# Fitting a nanobody to a DUF3224 protein

How does a binder cover greasy side chains without stranding the charges beside them? That is the problem on this DUF3224 domain-containing protein from Verrucomicrobiae, where hydrophobic strand residues lie among acidic and basic neighbors. All structures and binding effects here are predicted by computer, not measured in a laboratory.

Target sequence: MAIQLTSPDGFGLLEITKVQHEGEFTLVNMQGIVERYGFVKLTHEYEHVSEEMHGGTISGIGEAVLDHGDVVSSPLMGTFSRKGSKMKGFYTDFVTYGDMKFVTTEVDLITKKAELSFWSLQ

Starting nanobody: EVQLVESGGGQVETGGSLRLSCQASGSGSSIYARAWFRQRPGKEREFVATINHKRDRTTYGSSVKGRFTISRDNAKSTVYLQMNSLKPEDTAVYYCYALFRRRESWGQGTQVTVSS

Predicted complex (target, then binder):
């Protein structure tokens, strides 16, 4: 039985600032406004698991600046699927002070845009 | 969709103050997250400040923390950026920004020039 997801708890729109390919890895840096979290810098590292590059694993880190100038980090890990220039990511992250979220992303290497949706887990 | 119009830019001496305004038009503008970005000469666009729709969370870029204050007046659909203790390195085009779900809007920008 498939899990039924409600509407996302929040959304973000980010722009890609750097793409770097190194062998089986693609590094994508992004930044933009994410609802509830403000300005976020996000790094995704994609490791492709097939020669046809249909998908693989995603790891990375998000960073946001808090009111007092502190930078918080949110490590993330999951999987992605790829169709051409578009990558759909499915991962969890753990935000400083205990927020944990399920996140989906749609990253488009041609348009240089990324859409982020999240659901709070605890 | 919301459309954003900035005002309040201009020229000011080092140590001076300016207040930028960003008025939104369009239905539902009070539920948008709002932000200011700037682009200094020869630099990439950078984050300045953001405020959520409930006004209970604001954050600032490190170079402006303590000098700039973002606020919003939902009745007027307007977001403000109070800029105090201005420095020449604050010279930039300032852009306001709004986000709701997958929809974003940018203003056309207003020039701020801080003279020595």
């Amino acid at each position: 039985m498939a899990i039924q997801l409600t509407s996302p708890d929040g959304f973000g729109l980010l722009e890609i600032t750097k793409v770097q390919h190194e062998g089986e890895f693609t590094l994508v840096n992004m930044q933009g406004i994410v609802e509830r979290y403000g300005f976020v810098k996000l790094t995704h590292e994609y490791e492709h698991v097939s020669e046809e590059m249909h998908g693989g694993t995603i790891s990375g880190i998000g960073e946001a600046v808090l009111d007092h100038g502190d930078v918080v980090s949110s490590p993330l890990m999951g999987t992605f699927s790829r169709k051409g220039s578009k990558m759909k990511g499915f991962y969890t992250d753990f935000v400083t002070y205990g927020d944990m979220k399920f996140v989906t992303t749609e990253v488009d290497l041609i348009t240089k845009k990324a859409e982020l949706s999240f659901w709070s887990l605890q | 969709e919301v459309q954003l119009v900035e005002s309040g830019g201009g020229q000011v001496e080092t140590g001076g103050s300016l207040r930028l305004s960003c008025q939104a038009s369009g239905s539902g503008s009070s539920i948008y997250a709002r932000a200011w970005f700037r682009q200094r000469p020869g630099k990439e666009r950078e984050f300045v400040a953001t405020i959520n729709h409930k006004r209970d969370r604001t954050t600032y870029g490190s170079s402006v923390k303590g000098r700039f204050t973002i606020s919003r007046d939902n009745a007027k659909s307007t977001v403000y950026l109070q800029m105090n203790s201005l420095k020449p390195e604050d010279t930039a085009v300032y852009y306001c920004y709004a986000l709701f779900r997958r929809r974003e809007s940018w203003g056309q920008g207003t020039q701020v020039t801080v003279s020595s």

Numbering runs sequentially along each chain, not by an antibody scheme. Every swap is in the binder, and each variant is compared with the baseline, the best design so far.

## The CDR loops against the target's strands

Binder Arg101 in CDR3 rests on target Phe11, and its backbone hydrogen-bonds to target Glu35. What does p.Arg101Leu do?

Prediction: The variant ranks worse, with no reliable pose. Leucine could suit an aromatic neighbor, but perhaps this loop position needs arginine's reach or polar tip.

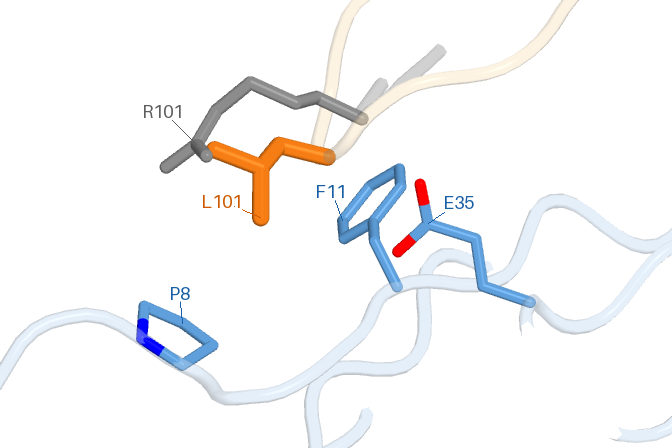
The p.Arg101Leu swap near target Pro8, Phe11 and Glu35, with the old side chain gray, the new one orange and target residues blue. The close-ups each come from a single predicted structure, whose polar contacts are dashed; the text counts only contacts that most of the models share.

In CDR2, binder Thr59 lies against target Val65 and Leu66. How does p.Thr59Ile fare?

Prediction: The modelled interaction gets weaker, and docking is uncertain. Isoleucine keeps the branching but lacks the hydroxyl, so some polarity may matter here.

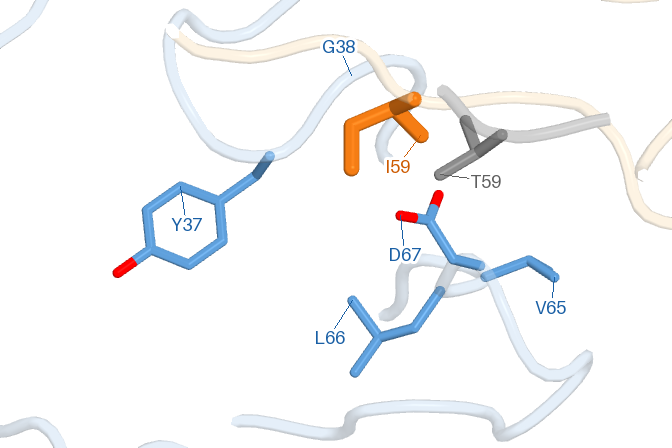
The p.Thr59Ile swap beside target Val65, Leu66 and Asp67.

Binder Tyr32 in CDR1 has no consistent partner, and Thr58 in CDR2 grazes target Asp67. What about p.Tyr32Leu/p.Thr58Ser?

Prediction: Predicted affinity increases greatly, making this the baseline. Leu32 meets target Phe11 and Glu35, while Ser58 remains peripheral. Binder Leu99 gains target Phe11 and Gly12, and binder Glu104 pairs with target Lys113, although Arg101 loses its earlier hold. Better hydrophobic packing is a plausible cause, but the swaps share the credit.

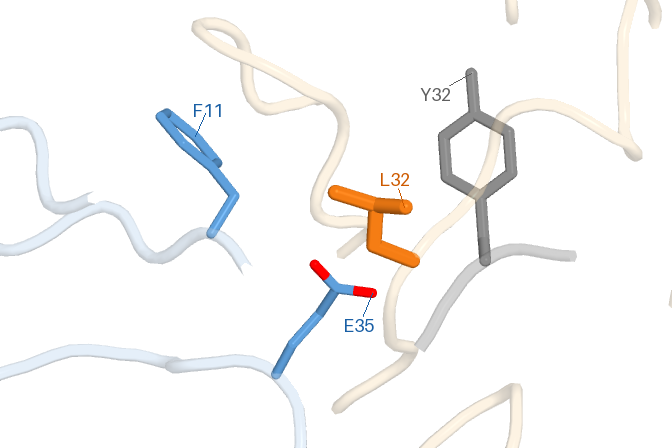
The p.Tyr32Leu swap with target Phe11 and Glu35.

## The charged rim

Binder Arg55 sits near the like-charged target Arg36. Binder Arg101 now only brushes target Pro8 and Phe11, while Arg102 contacts Phe11 and forms a salt bridge with target Glu115. What follows from p.Arg55Gln/p.Arg101Leu/p.Arg102Val?

Prediction: The variant is far less likely to bind, by the model, and finds no dependable pose. Removing the salt bridge may outweigh any relief from repulsion.

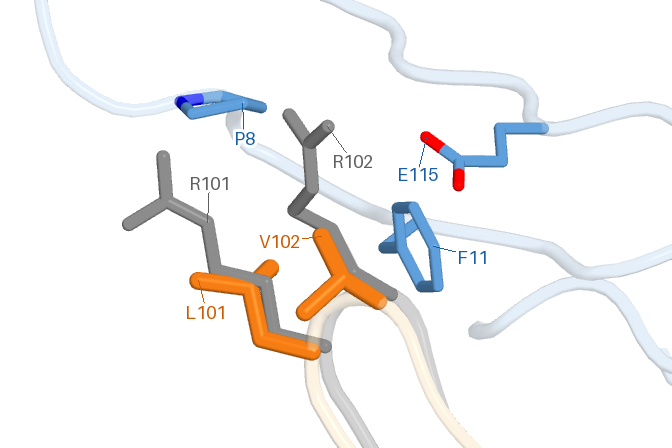
The p.Arg102Val and p.Arg101Leu swaps near target Pro8, Phe11 and Glu115.

Binder Asn52 in CDR2 skims target Glu35 and Arg36, and Arg102 still pairs with Glu115. Where does p.Asn52Tyr/p.Arg102Leu lead?

Prediction: It ranks far worse, without a convincing pose. Leucine cannot pair with glutamate, and tyrosine may crowd the target loop; either could be responsible.

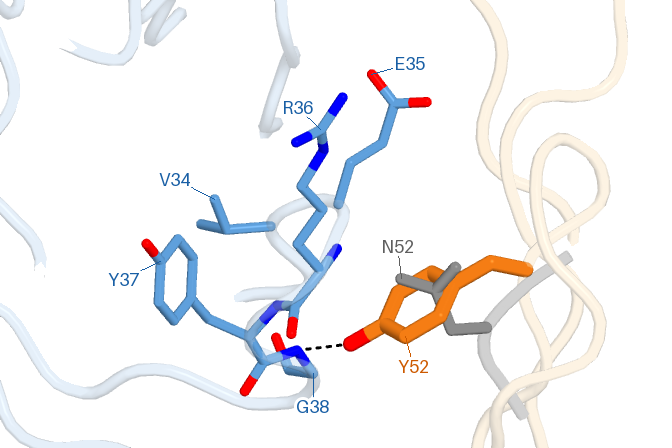
The p.Asn52Tyr swap beside target Glu35, Arg36 and Tyr37.

Binder Ser58 hardly reaches target Asp67. Does restoring a methyl group with p.Ser58Thr matter?

Prediction: Predicted affinity decreases. Thr58 is equally peripheral. Binder Arg57 gains a hydrogen bond to the target Arg36 backbone, but binder Ala35 loses target Ile33 and Leu99 loses target Gly12. Serine seems to help this baseline indirectly.

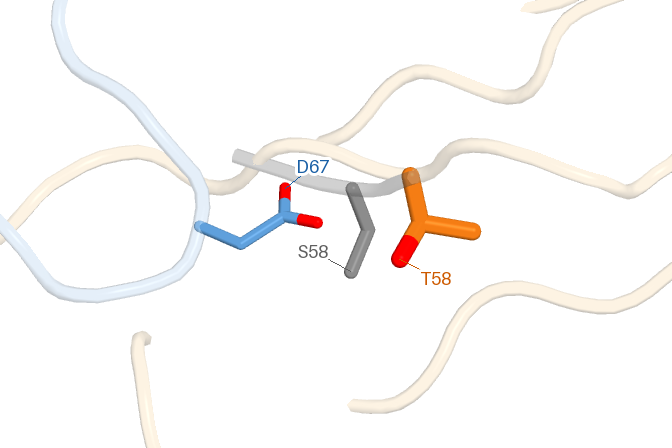
The p.Ser58Thr swap next to target Asp67.

## The hydrophobic patch and its edges

Binder Ala33 in CDR1 lightly touches target Ile33, which binder Tyr97 in CDR3 packs against. What does p.Ala33Trp/p.Tyr97Met bring?

Prediction: The pair is predicted to destabilize the complex severely, leaving no trustworthy pose. Tryptophan may not fit, or methionine may replace the ring poorly.

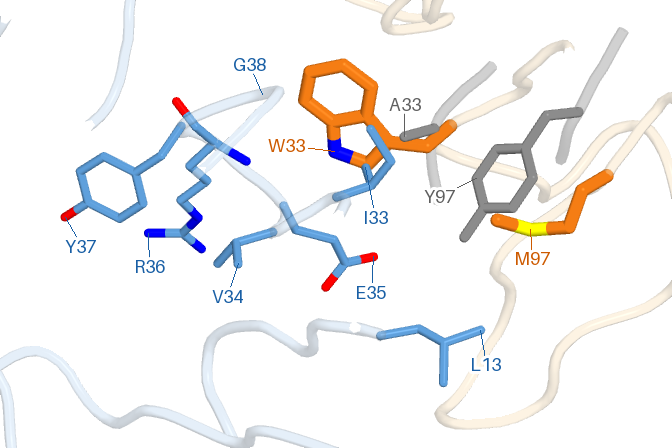
The p.Ala33Trp and p.Tyr97Met swaps around target Leu13 and Ile33.

Binder Leu32 contacts target Phe11 and Glu35, and Thr59 contacts target Leu66 and Asp67. How do amides fare in p.Leu32Asn/p.Thr59Gln?

Prediction: The modelled interaction weakens. Gln59 hydrogen-bonds to the backbone of target Tyr37, Phe39 and Val65, but Asn32 lets go of Phe11. Salt bridges from binder Arg45 to target Glu15 and from Glu104 to target Lys113 also vanish. The new bonds apparently cannot cover these losses.

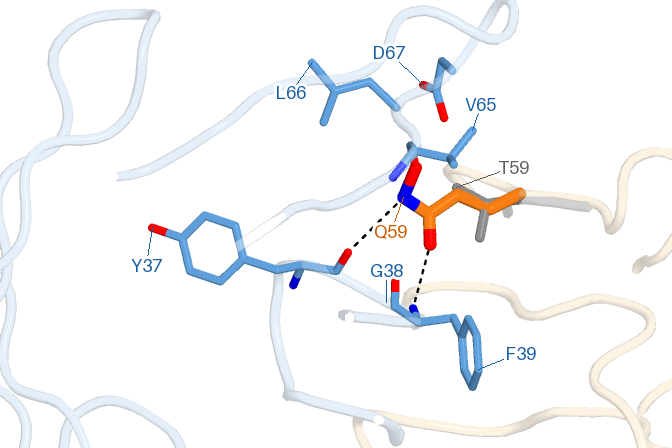
The p.Thr59Gln swap among target Tyr37, Phe39 and Val65.

Binder Leu99 in CDR3 covers target Phe11, Gly12, Leu13 and Ile33, while Asn52 and Arg55 border target Arg36. What happens with p.Asn52Tyr/p.Arg55Trp/p.Leu99His?

Prediction: Binding becomes much less likely, by the model, and no pose is secure. A polar ring on the greasy patch is one suspect, and added CDR2 bulk is another.

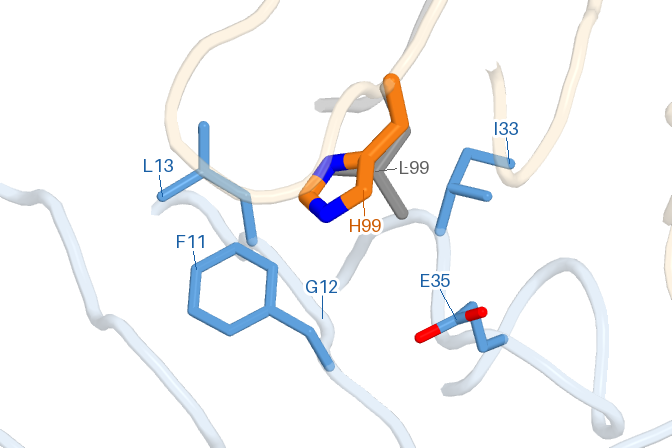
The p.Leu99His swap, laid onto the earlier design's pose, with target Phe11, Gly12, Leu13 and Ile33.

What if p.Leu32His alone replaces the binder leucine that touches target Phe11 and Glu35?

Prediction: The variant ranks worse. His32 finds no lasting partner, binder Leu99 loses target Phe11 and Gly12, and the salt bridge to target Lys113 breaks. Like tyrosine, histidine fails to settle here, suggesting that a compact aliphatic side chain fits better.

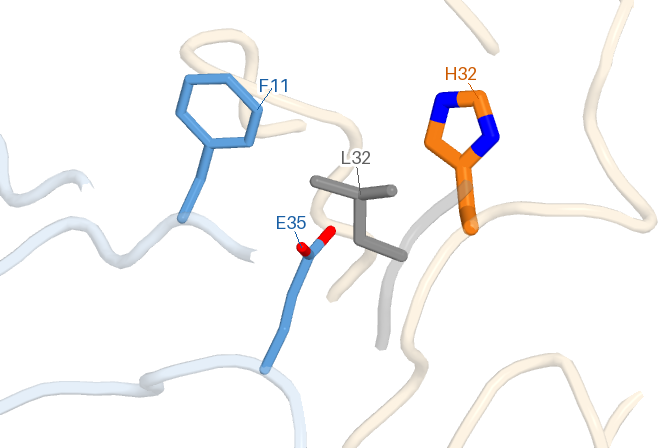
The p.Leu32His swap near target Phe11 and Glu35.

## CDR2 and CDR3 on either side of the patch

Binder Arg57 in CDR2 makes only glancing contact with target Asp67. What is the effect of p.Arg57Phe?

Prediction: The swap is predicted to stabilize the complex and joins the baseline. Phe57 nestles against target Arg36, Tyr37 and Leu66, and binder Arg55 gains a salt bridge to target Glu35. The ring probably buries surface that arginine left unused.

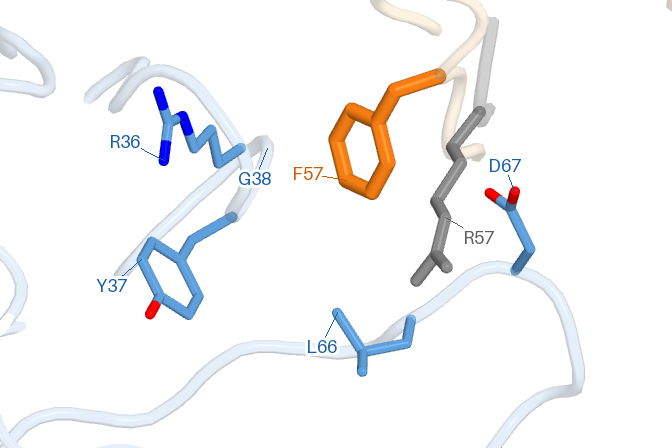
The p.Arg57Phe swap with target Arg36, Tyr37 and Leu66.

Binder Thr50 in CDR2 sits on target Ile33 and Gly38, while Phe100 in CDR3 grazes target Phe11. How does p.Thr50His/p.Phe100Arg compare?

Prediction: Predicted affinity falls sharply. His50 keeps the same partners, Arg100 has no steady one, and Arg55 loses its salt bridge. These modest contact changes do not explain so large a drop.

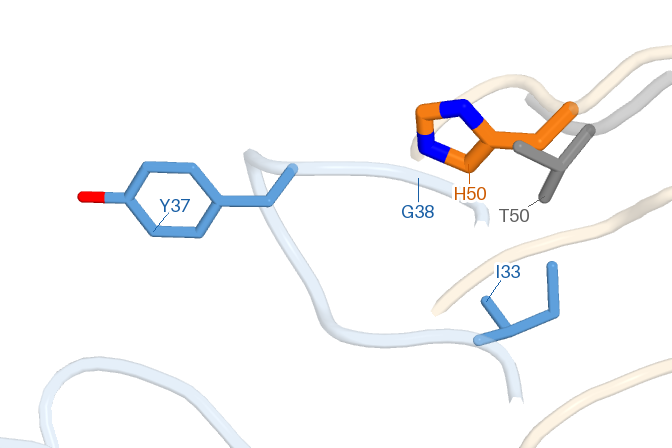
The p.Thr50His swap beside target Ile33, Tyr37 and Gly38.

Binder Arg102 lies against target Glu115 in a salt bridge. What does p.Arg102Gly do by itself?

Prediction: The modelled interaction gets much weaker. The Gly102 backbone bonds to target Glu35 instead, while binder Leu32 loses target Phe11 and framework Phe37 loses target Phe39. Arginine likely helps position the whole binder, consistent with the valine and leucine variants.

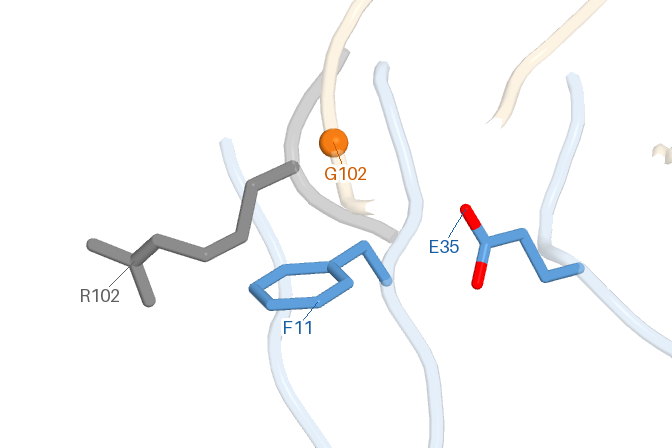
The p.Arg102Gly swap near target Phe11 and Glu35, with the old binder laid onto the new pose.

Binder Ser58 still only skims target Asp67. With Phe57 next door, what does p.Ser58Thr do?

Prediction: The ranking is essentially unchanged, so the baseline stays. Thr58 hydrogen-bonds to Asp67, but binder Arg45 loses its salt bridge to target Glu15. The effect of this swap seems to depend on its surroundings.

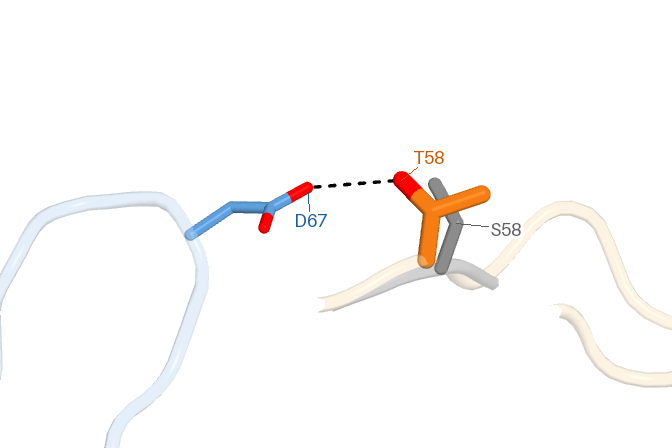
The p.Ser58Thr swap beside target Asp67.

Binder Leu32 touches target Phe11 and Glu35, Leu99 covers target Phe11, Gly12 and Leu13, and Arg101 brushes target Pro8 and Phe11. What comes of p.Leu32His/p.Leu99Tyr/p.Arg101Tyr?

Prediction: The variant ranks far worse and cannot be placed with confidence. His32 is already unfavorable alone, and the tyrosines may add crowding.

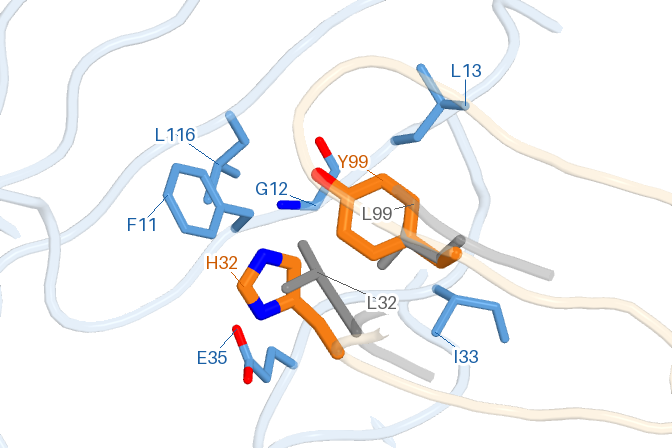
The p.Leu99Tyr and p.Leu32His swaps around target Phe11, Gly12, Leu13 and Glu35.

Binder Asn52 lightly contacts target Glu35 and Arg36, as Ser58 does target Asp67 and CDR3's Arg103 does target Leu13. What about p.Asn52Asp/p.Ser58Thr/p.Arg103Ser?

Prediction: Predicted affinity increases, and all three swaps enter the baseline. Asp52 hydrogen-bonds to the target Arg36 backbone, while Thr58 and Ser103 stay marginal. An acid may suit that basic neighbor, though its contribution is not isolated.

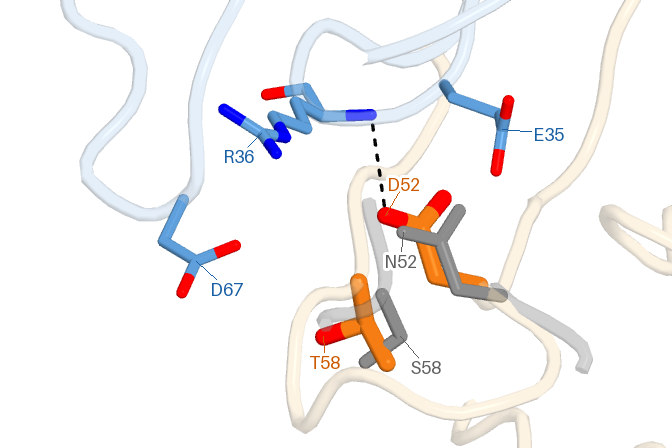
The p.Asn52Asp and p.Ser58Thr swaps near target Glu35, Arg36 and Asp67.

Binder Thr59 rests on target Leu66. How does p.Thr59His fare?

Prediction: The modelled interaction holds about level, and the baseline keeps threonine. His59 contacts target Gly38, Phe39, Val65 and Leu66, bonding to the backbone of Phe39 and Val65. The cost of burying polar atoms may offset these gains.

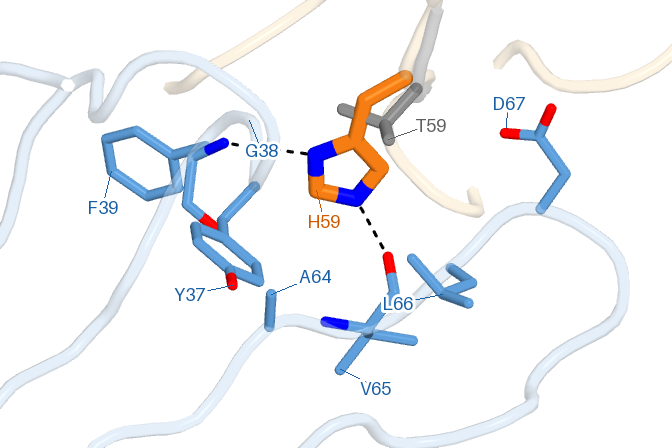
The p.Thr59His swap among target Gly38, Phe39, Val65 and Leu66.

## What this target wants

The best design carries p.Tyr32Leu/p.Asn52Asp/p.Arg57Phe/p.Arg103Ser, with position 58 back at threonine. It ranks far better than the start, and its predicted interface is confident.

Final nanobody: EVQLVESGGGQVETGGSLRLSCQASGSGSSILARAWFRQRPGKEREFVATIDHKRDFTTYGSSVKGRFTISRDNAKSTVYLQMNSLKPEDTAVYYCYALFRRSESWGQGTQVTVSS

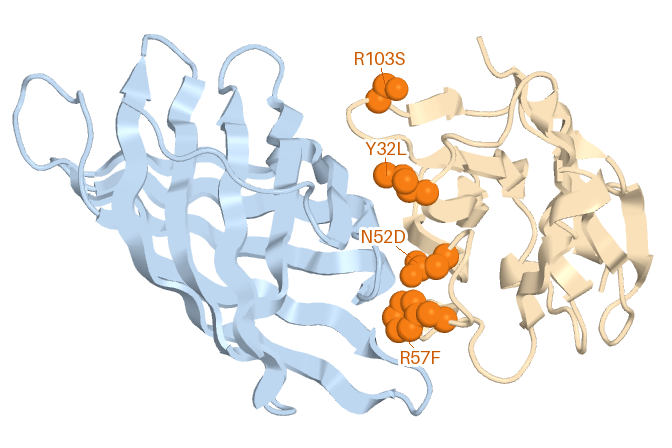
The final complex, with the target pale blue, the binder pale orange and side chains that differ from the start as orange spheres.

The predictions favor hydrophobic cover for the target's strands: binder Leu32 on Phe11, Leu99 on Gly12, Leu13 and Ile33, and Tyr97 with framework Phe37 and Phe47 around Ile33. They also favor an aromatic ring at binder position 57, against target Arg36, Tyr37 and Leu66.

At the rim, they favor binder Arg102 beside target Glu115, although the final model shows packing there without the salt bridge. The best design also pairs binder Glu104 with target Lys113 and places a small acceptor, Asp52, at the target Arg36 backbone. Binder position 59 accepts threonine or histidine, both able to hydrogen-bond.

The predictions argue against histidine at binder position 32, isoleucine at 59, leucine at 101 and removing Arg102. Larger rings at 33, 50, 52, 55 or 99 appear only in poorly ranked combinations, so they call for caution without individual blame. Extra contacts alone do not ensure a better ranking.